User: An arginine on a loop of the target, an NAD(P)-binding domain-containing protein from Xylariales, meets both CDR2 and CDR3 of my nanobody.

The target is: MSSANTKKTIAFLGASGGVGLAALSRALAAGHTCIALCRTPSKLTDRFPAAKHPNLTVIQGNAHDASAVARCLLGRERPADTVVSSIGGAFQFSRMTIDDPQVCQKGMAALLEAIAKLRREYYDDGGLTEAQRWRPRIVVVSTCGISKAGRDFPLATLPIYKFMLKVPHVDKVEMERLLVGGAGEKEAYGYTYSIVRPSLLNDDAQPERRIRVGVDDKPPVGYAISRDDTGRWIFENLLDRESKDGYENKIVTITW

The starting nanobody is: QVQLVESGGGSVQAGGSLRLSCAASGTTSRIKVLGWFRQAPGKEREGVAALNPKLDDTYYADSVKGRFTVSLDNAKNTVYLQMNSLKPEDTALYYCAAILRPIGPTLRPELYDYWGQGTQVTVSA

Co-folded model of the target and the binder:
Amino acid sequence: MSSANTKKTIAFLGASGGVGLAALSRALAAGHTCIALCRTPSKLTDRFPAAKHPNLTVIQGNAHDASAVARCLLGRERPADTVVSSIGGAFQFSRMTIDDPQVCQKGMAALLEAIAKLRREYYDDGGLTEAQRWRPRIVVVSTCGISKAGRDFPLATLPIYKFMLKVPHVDKVEMERLLVGGAGEKEAYGYTYSIVRPSLLNDDAQPERRIRVGVDDKPPVGYAISRDDTGRWIFENLLDRESKDGYENKIVTITW
Amino acid sequence: QVQLVESGGGSVQAGGSLRLSCAASGTTSRIKVLGWFRQAPGKEREGVAALNPKLDDTYYADSVKGRFTVSLDNAKNTVYLQMNSLKPEDTALYYCAAILRPIGPTLRPELYDYWGQGTQVTVSA
Repeated sequence: MSSANTKKTIAFLGASGGVGLAALSRALAAGHTCIALCRTPSKLTDRFPAAKHPNLTVIQGNAHDASAVARCLLGRERPADTVVSSIGGAFQFSRMTIDDPQVCQKGMAALLEAIAKLRREYYDDGGLTEAQRWRPRIVVVSTCGISKAGRDFPLATLPIYKFMLKVPHVDKVEMERLLVGGAGEKEAYGYTYSIVRPSLLNDDAQPERRIRVGVDDKPPVGYAISRDDTGRWIFENLLDRESKDGYENKIVTITW
Repeated sequence: QVQLVESGGGSVQAGGSLRLSCAASGTTSRIKVLGWFRQAPGKEREGVAALNPKLDDTYYADSVKGRFTVSLDNAKNTVYLQMNSLKPEDTALYYCAAILRPIGPTLRPELYDYWGQGTQVTVSA
């Protein structure tokens, strides 16, 4: 038994419910160090009491505040290896439609600003080689229905995508553009990413059901996937593995 | 190399206040976290307060929260511990400490790289 899964330090944005919560709960159970940014910490501390979850730190703050995000990324023992951003999941989707049509792009802008600030202020002072510099992986929950490589949703669901999801999808397109555009210009420079595009999210977990996966321009077409199954997939494939998983700097579409 | 020198200790009656100072010298631009620790006679060293000044992020032990405040004067490279509403159980040798690695404020003494010599605080009943 010379090798076990390396325990990571994982930061979570938007993990008080939905996909993010499903990934967080599994990362905690696996013994990873988890730091969650939460506007209302009791939403997480009530669910994960400190006495039973010494590997969870909850930081109060708004995910649109780059300073709060930076505090989350630093952690209490070492900086986060991976940050999971699930701002604007399906529950957040309804709030985006109603409250803030730019919630996802604002969250991504704050995250990228926080990473740049930390790298400039802590890592760029000349004390470290490029191999020693902190370069986190950003795992972001996006959506299907925005692919340029062809239709990635069933035709029967066109009214949902056209009439209900238009505003959230514009926001997700801009969120992805910010993430990929920063990486594309200086892409291996400050971070890596994995964009996860689930189909329509529901709450009917089906752990025995296969999750179909497509990378970049080969998205599978499916009707739905649960928030729990999406979070489990993220945990198993992007969080609880070594960084060489084949999804670095990729767009990954998942569905049942 | 970082050197830390505490000052401001002394004797005070219960309910009183003191302000401790910790002057940092050497490669102070590399300091990421500054912390205050204390050790009462016969007890283990315990964390009191910590600050990550670049992020204006602080962390306090539950026993001192609301009574103690940590702050930094960047121009003087000096961290302060303002101690209000002092109690006899606050009597201890108080240490300043620093971390040069990029992490958030922590009260775990084993993570600190550099330590001062300490300053005595005595609170009379």

What holds them together?

Advisor: All structures and outcomes here are predictions, and none is backed by experiment. With each chain numbered sequentially, that arginine is target R76. It forms a salt bridge with binder D57 and a hydrogen bond with the backbone of binder P105. Nearby, binder L55 rests on a target helix, and binder R108 pairs with target E77.

User: What do the binder edits L55F, P102E and G104H do?

Advisor: The candidate ranks far lower. In the parent, the best design so far, L55 lies against target A70, R71 and L74, P102 meets target Y122 and Y123, and G104 forms a backbone hydrogen bond with target G75. The candidate has no reliable pose, so crowding by the larger side chains is only a guess.

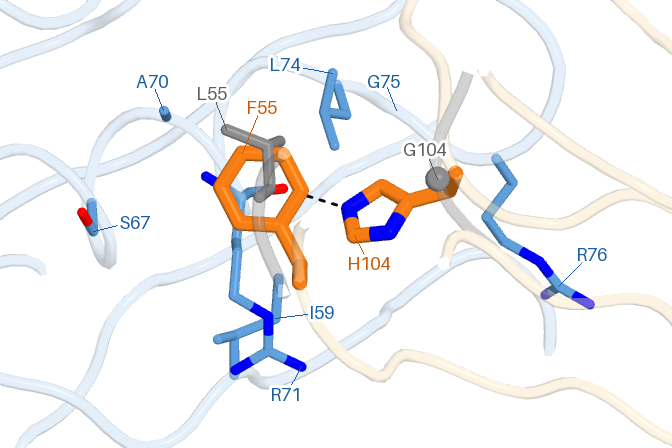
Binder L55F and G104H near target A70, L74 and G75, with old side chains gray, new ones orange and target residues blue. In every panel, a dashed line is a polar contact in that particular model; the text follows the consensus of the predictions, so the two can differ.

User: What about N52I, I103L and G104T?

Advisor: They give a large predicted loss. Isoleucine lacks the polar group with which N52 can hydrogen-bond to target Y122. The other edits alter I103, against target E77, and put a branched side chain beside target G75. No convincing complex emerges to separate these effects.

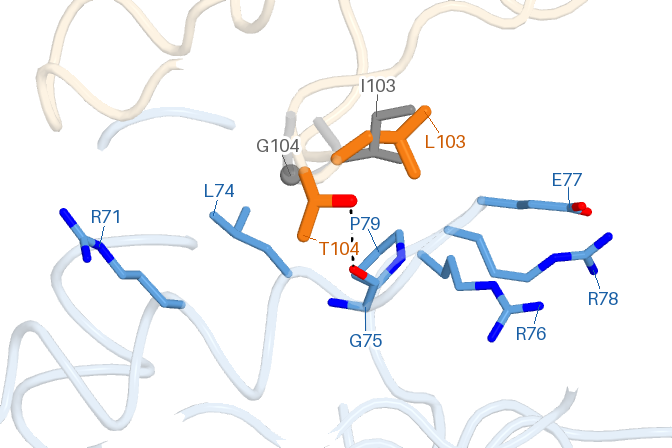
Binder I103L and G104T beside target G75, R76 and E77.

User: And R30K, P102L and I103A?

Advisor: Predicted affinity increases greatly, and this candidate becomes the parent. Where proline meets target Y122 and Y123, L102 reaches a hydrophobic cluster of target L74, P79, L118, Y122 and W134. Burying leucine there probably contributes to the gain, though no edit is isolated. A103 gives up most of its contact with target E77, and position 30 just grazes target D125 either way.

Elsewhere, binder L55 gains a backbone hydrogen bond to target R71, and binder L111 settles against target E77. Binder K54 leaves target Y122, and the backbone hydrogen bonds of binder G104 and P105 disappear.

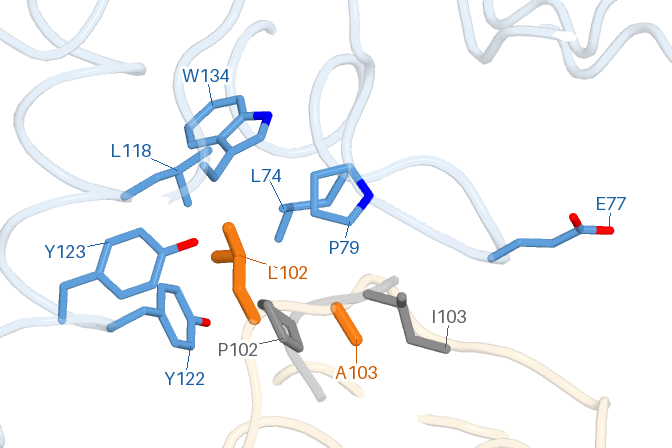
Binder P102L and I103A with target L74, E77, P79, L118, Y122 and W134.

User: From that parent, how do L55Y, Y59F and G104S fare?

Advisor: They rank much lower, and the binder cannot be placed with confidence. Tyrosine brings bulk and a hydroxyl to L55's spot on the target helix, Y59 loses its hydroxyl beside target R76, and serine adds a side chain near target L74 and G75. Any of these could be responsible.

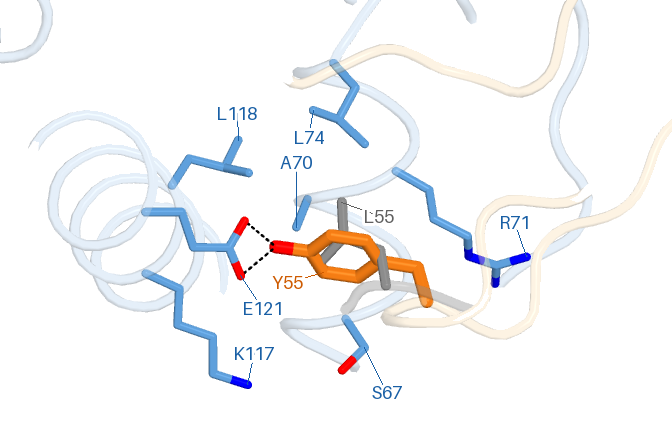
Binder L55Y near target A70, R71 and L74.

User: What happens with D57E and G104Y?

Advisor: Predicted affinity decreases sharply. Glutamate keeps the charge that pairs D57 with target R76, but its extra length may misalign the salt bridge. Tyrosine may not fit where G104 skims the target. Without a dependable pose, both remain inferences.

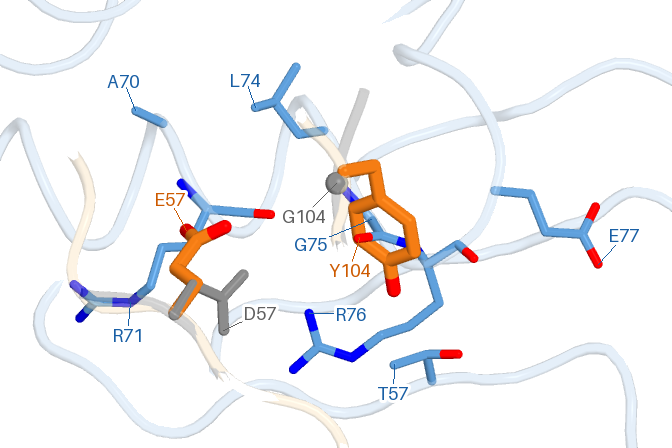
Binder D57E and G104Y laid onto the parent's pose, near target R71, G75 and R76.

User: Suppose the edits are T58E, P105N and L111Y.

Advisor: That is a large predicted loss, with no clear binding arrangement. In the parent, T58 and P105 only brush target R76, while L111 leans on target E77. Removing proline may loosen CDR3, or tyrosine may be too large for leucine's place.

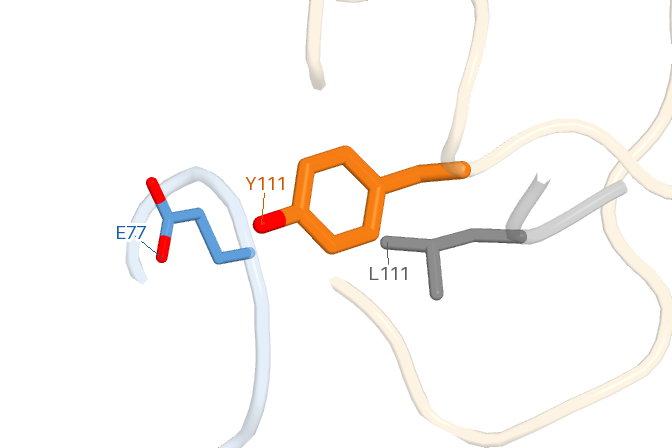
Binder L111Y beside target E77.

User: How about L100I and R108L?

Advisor: This candidate ranks higher, and both edits carry forward. Position 100 has no consistent target contact before or after. L108 still lies against target E77 but gives up arginine's salt bridge, so that charge pair appears dispensable. Exposed salt bridges often contribute little because water competes for the charges, but the contacts do not explain the gain itself.

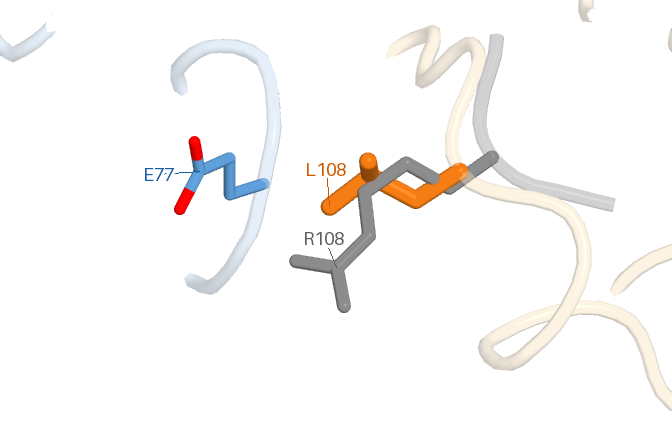
Binder R108L beside target E77.

User: What do A103L, G104M and T106Q do to the new parent?

Advisor: They bring a steep predicted loss and leave the pose unresolved. T106 hydrogen-bonds to the backbone of target R76, and the longer glutamine may overshoot it. A103 and G104 lightly touch target L74, but light contact need not mean room for larger residues.

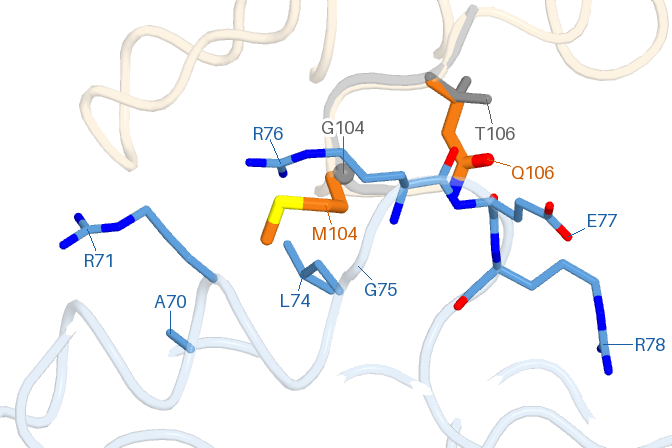
Binder G104M and T106Q laid onto the parent's pose, near target L74, G75 and R76.

User: And L102F, G104V and L108H?

Advisor: The candidate ranks far lower, and it is modelled on a different surface. F102 now meets target L112, L178, G181, G182 and Y189, V104 meets target R177, and H108 hydrogen-bonds to target Q105. The move suggests that the edited loop no longer suits the original site.

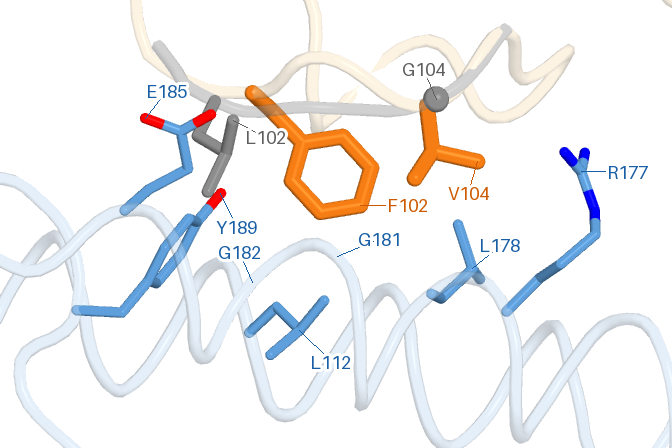
Binder L102F and G104V near target L112, R177, L178 and Y189, with the parent laid onto the new pose.

User: What comes of K30N, Y59W and G104Q?

Advisor: A large decrease in predicted affinity, with no trustworthy pose. K30 has no stable target contact in the parent, so suspicion falls more on the bigger ring against target R76 or the glutamine beside target L74 and G75.

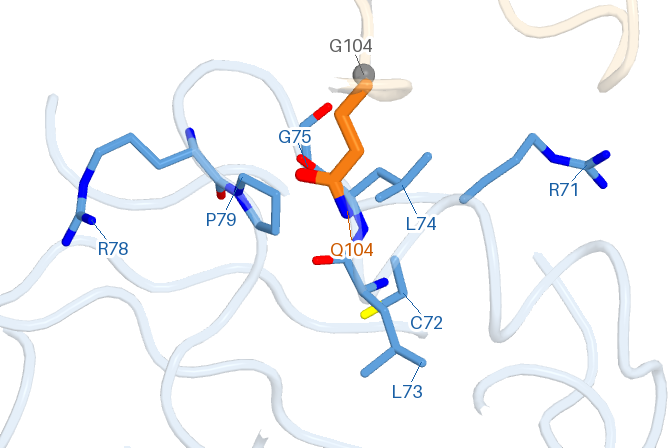
Binder G104Q laid onto the parent's pose, near target L74 and G75.

User: How do K32D, Y59E and R101N compare?

Advisor: They rank much lower. K32 forms a salt bridge with target D125, which aspartate would be expected to repel. Y59E removes the ring lying against target R76, while R101 has only a glancing contact with target Y122 to lose. The candidate's placement is uncertain, so the cause is too.

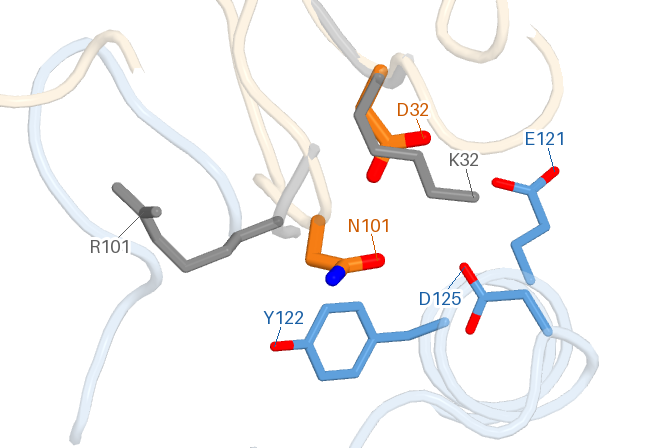
Binder K32D and R101N laid onto the parent's pose, near target E121, Y122 and D125.

User: What about L102P with P105L?

Advisor: The predicted loss is large, and no firm pose remains. Restoring proline at 102 removes the leucine from the target's hydrophobic cluster, which fits the idea that it anchors the binder. However, replacing P105, near target G75 and R76, could also reshape the loop.

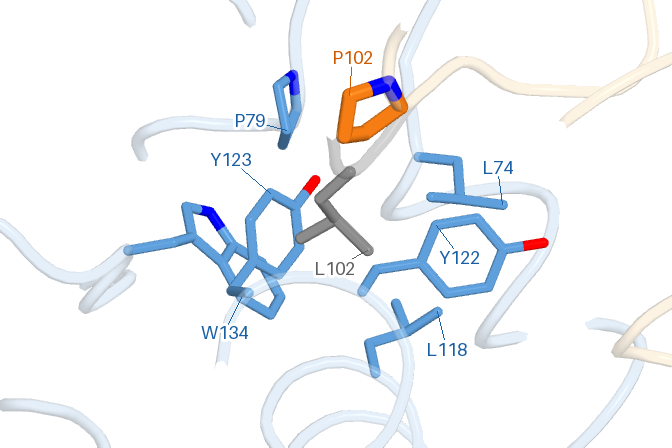
Binder L102P with target L74, P79, L118, Y122 and W134.

User: What do L55R, Y59N and G104S give?

Advisor: This candidate ranks far lower and lacks a credible pose. Arginine puts a charge where L55 meets target L74 and the positive R71, and asparagine removes the ring against target R76. Both plausibly hurt, as might losing glycine again.

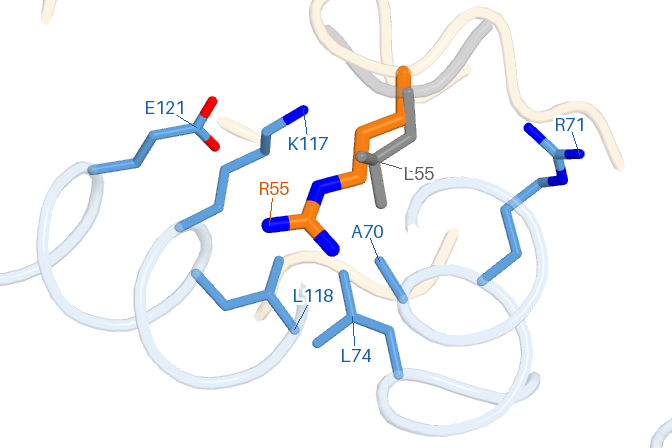
Binder L55R laid onto the parent's pose, near target A70, R71 and L74.

User: And K32R, L102F and T106D?

Advisor: Predicted affinity decreases greatly, with no well-defined complex. Arginine keeps the charge facing target D125, making the other edits likelier causes. Phenylalanine may be a poor shape for L102's pocket, and aspartate cannot donate a hydrogen bond to the target R76 backbone as threonine can.

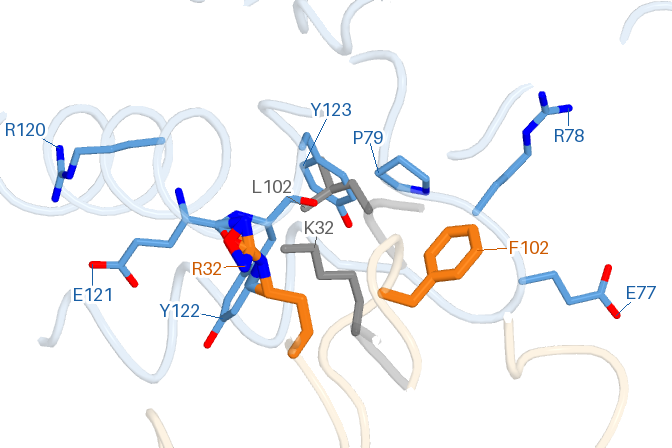
Binder L102F and K32R with target P79, E121, Y122 and Y123.

User: What happens with L55F and L102D?

Advisor: They cause a large predicted loss. Aspartate would be costly to bury among target L74, L118 and W134, and phenylalanine may crowd the target helix beside L55. No reliable pose is available to tell these apart.

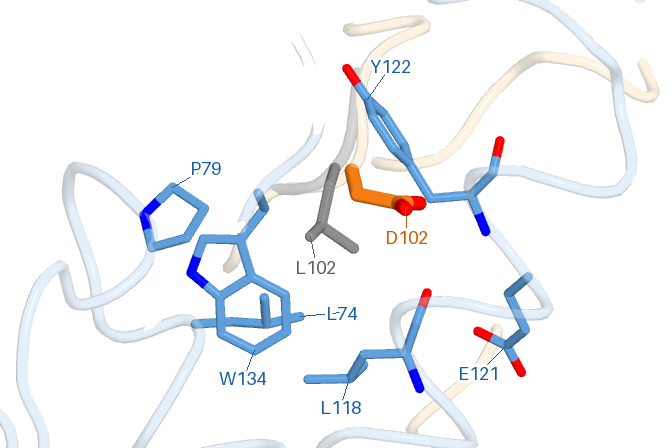
Binder L102D laid onto the parent's pose, among target L74, L118, Y122 and W134.

User: And D57Y with R101F?

Advisor: The candidate ranks much lower. Y57 lies against target I59, R71 and G75 and hydrogen-bonds to the G75 backbone, but the salt bridge to target R76 is gone. F101 makes no lasting contact, and binder T106 now bonds to the target R76 backbone through its own backbone. The new contacts apparently fail to replace the charge pair, though R101F may contribute.

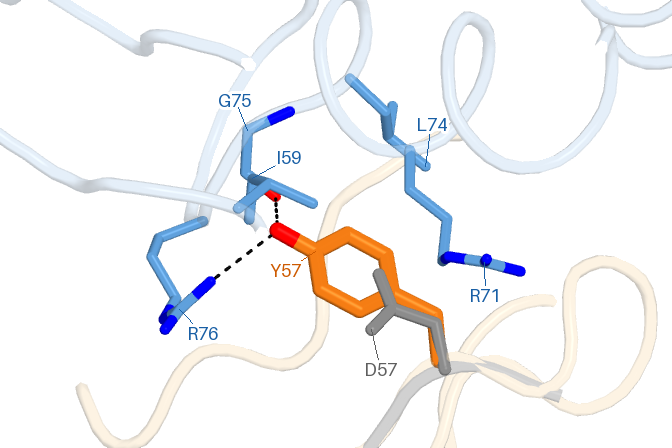
Binder D57Y with target I59, R71, G75 and R76.

User: Which design is best overall?

Advisor: The one carrying R30K, L100I, P102L, I103A and R108L, which ranks far higher than the start and has a confidently predicted interface.

Its sequence is: QVQLVESGGGSVQAGGSLRLSCAASGTTSKIKVLGWFRQAPGKEREGVAALNPKLDDTYYADSVKGRFTVSLDNAKNTVYLQMNSLKPEDTALYYCAAIIRLAGPTLLPELYDYWGQGTQVTVSA

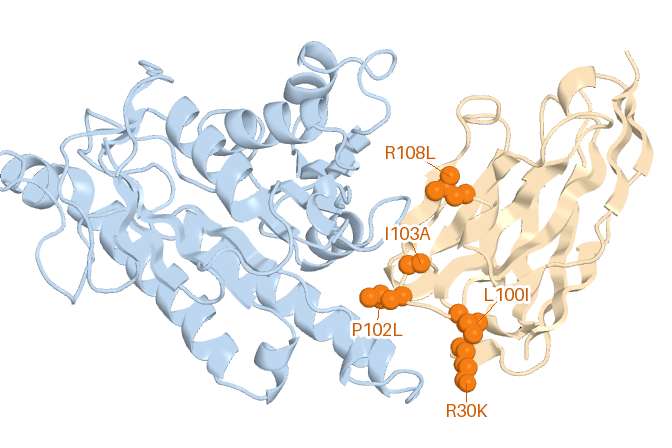
The whole final complex, with the target pale blue, the binder pale orange and side chains that differ from the start as orange spheres.

User: What does this target want from a binder?

Advisor: The predictions favor leucine at binder 102, in the cluster of target L74, P79, L118, Y122 and W134, and leucine at 55, against target A70, R71 and L74. Around target R76, they favor a short acid at binder 57, an aromatic ring at 59 and threonine's hydrogen bond at 106. Binder K32 supplies a positive charge for target D125, while binder L108 and L111 lie against target E77 without a salt bridge.

They disfavor charged or aromatic residues at binder 55 and 102, and losing the charge pairs at 32 and 57. Every candidate replacing binder G104 ranks far lower, even with serine, suggesting tight space or a backbone shape that needs glycine. Because the edits always come in groups, each of these preferences remains an inference.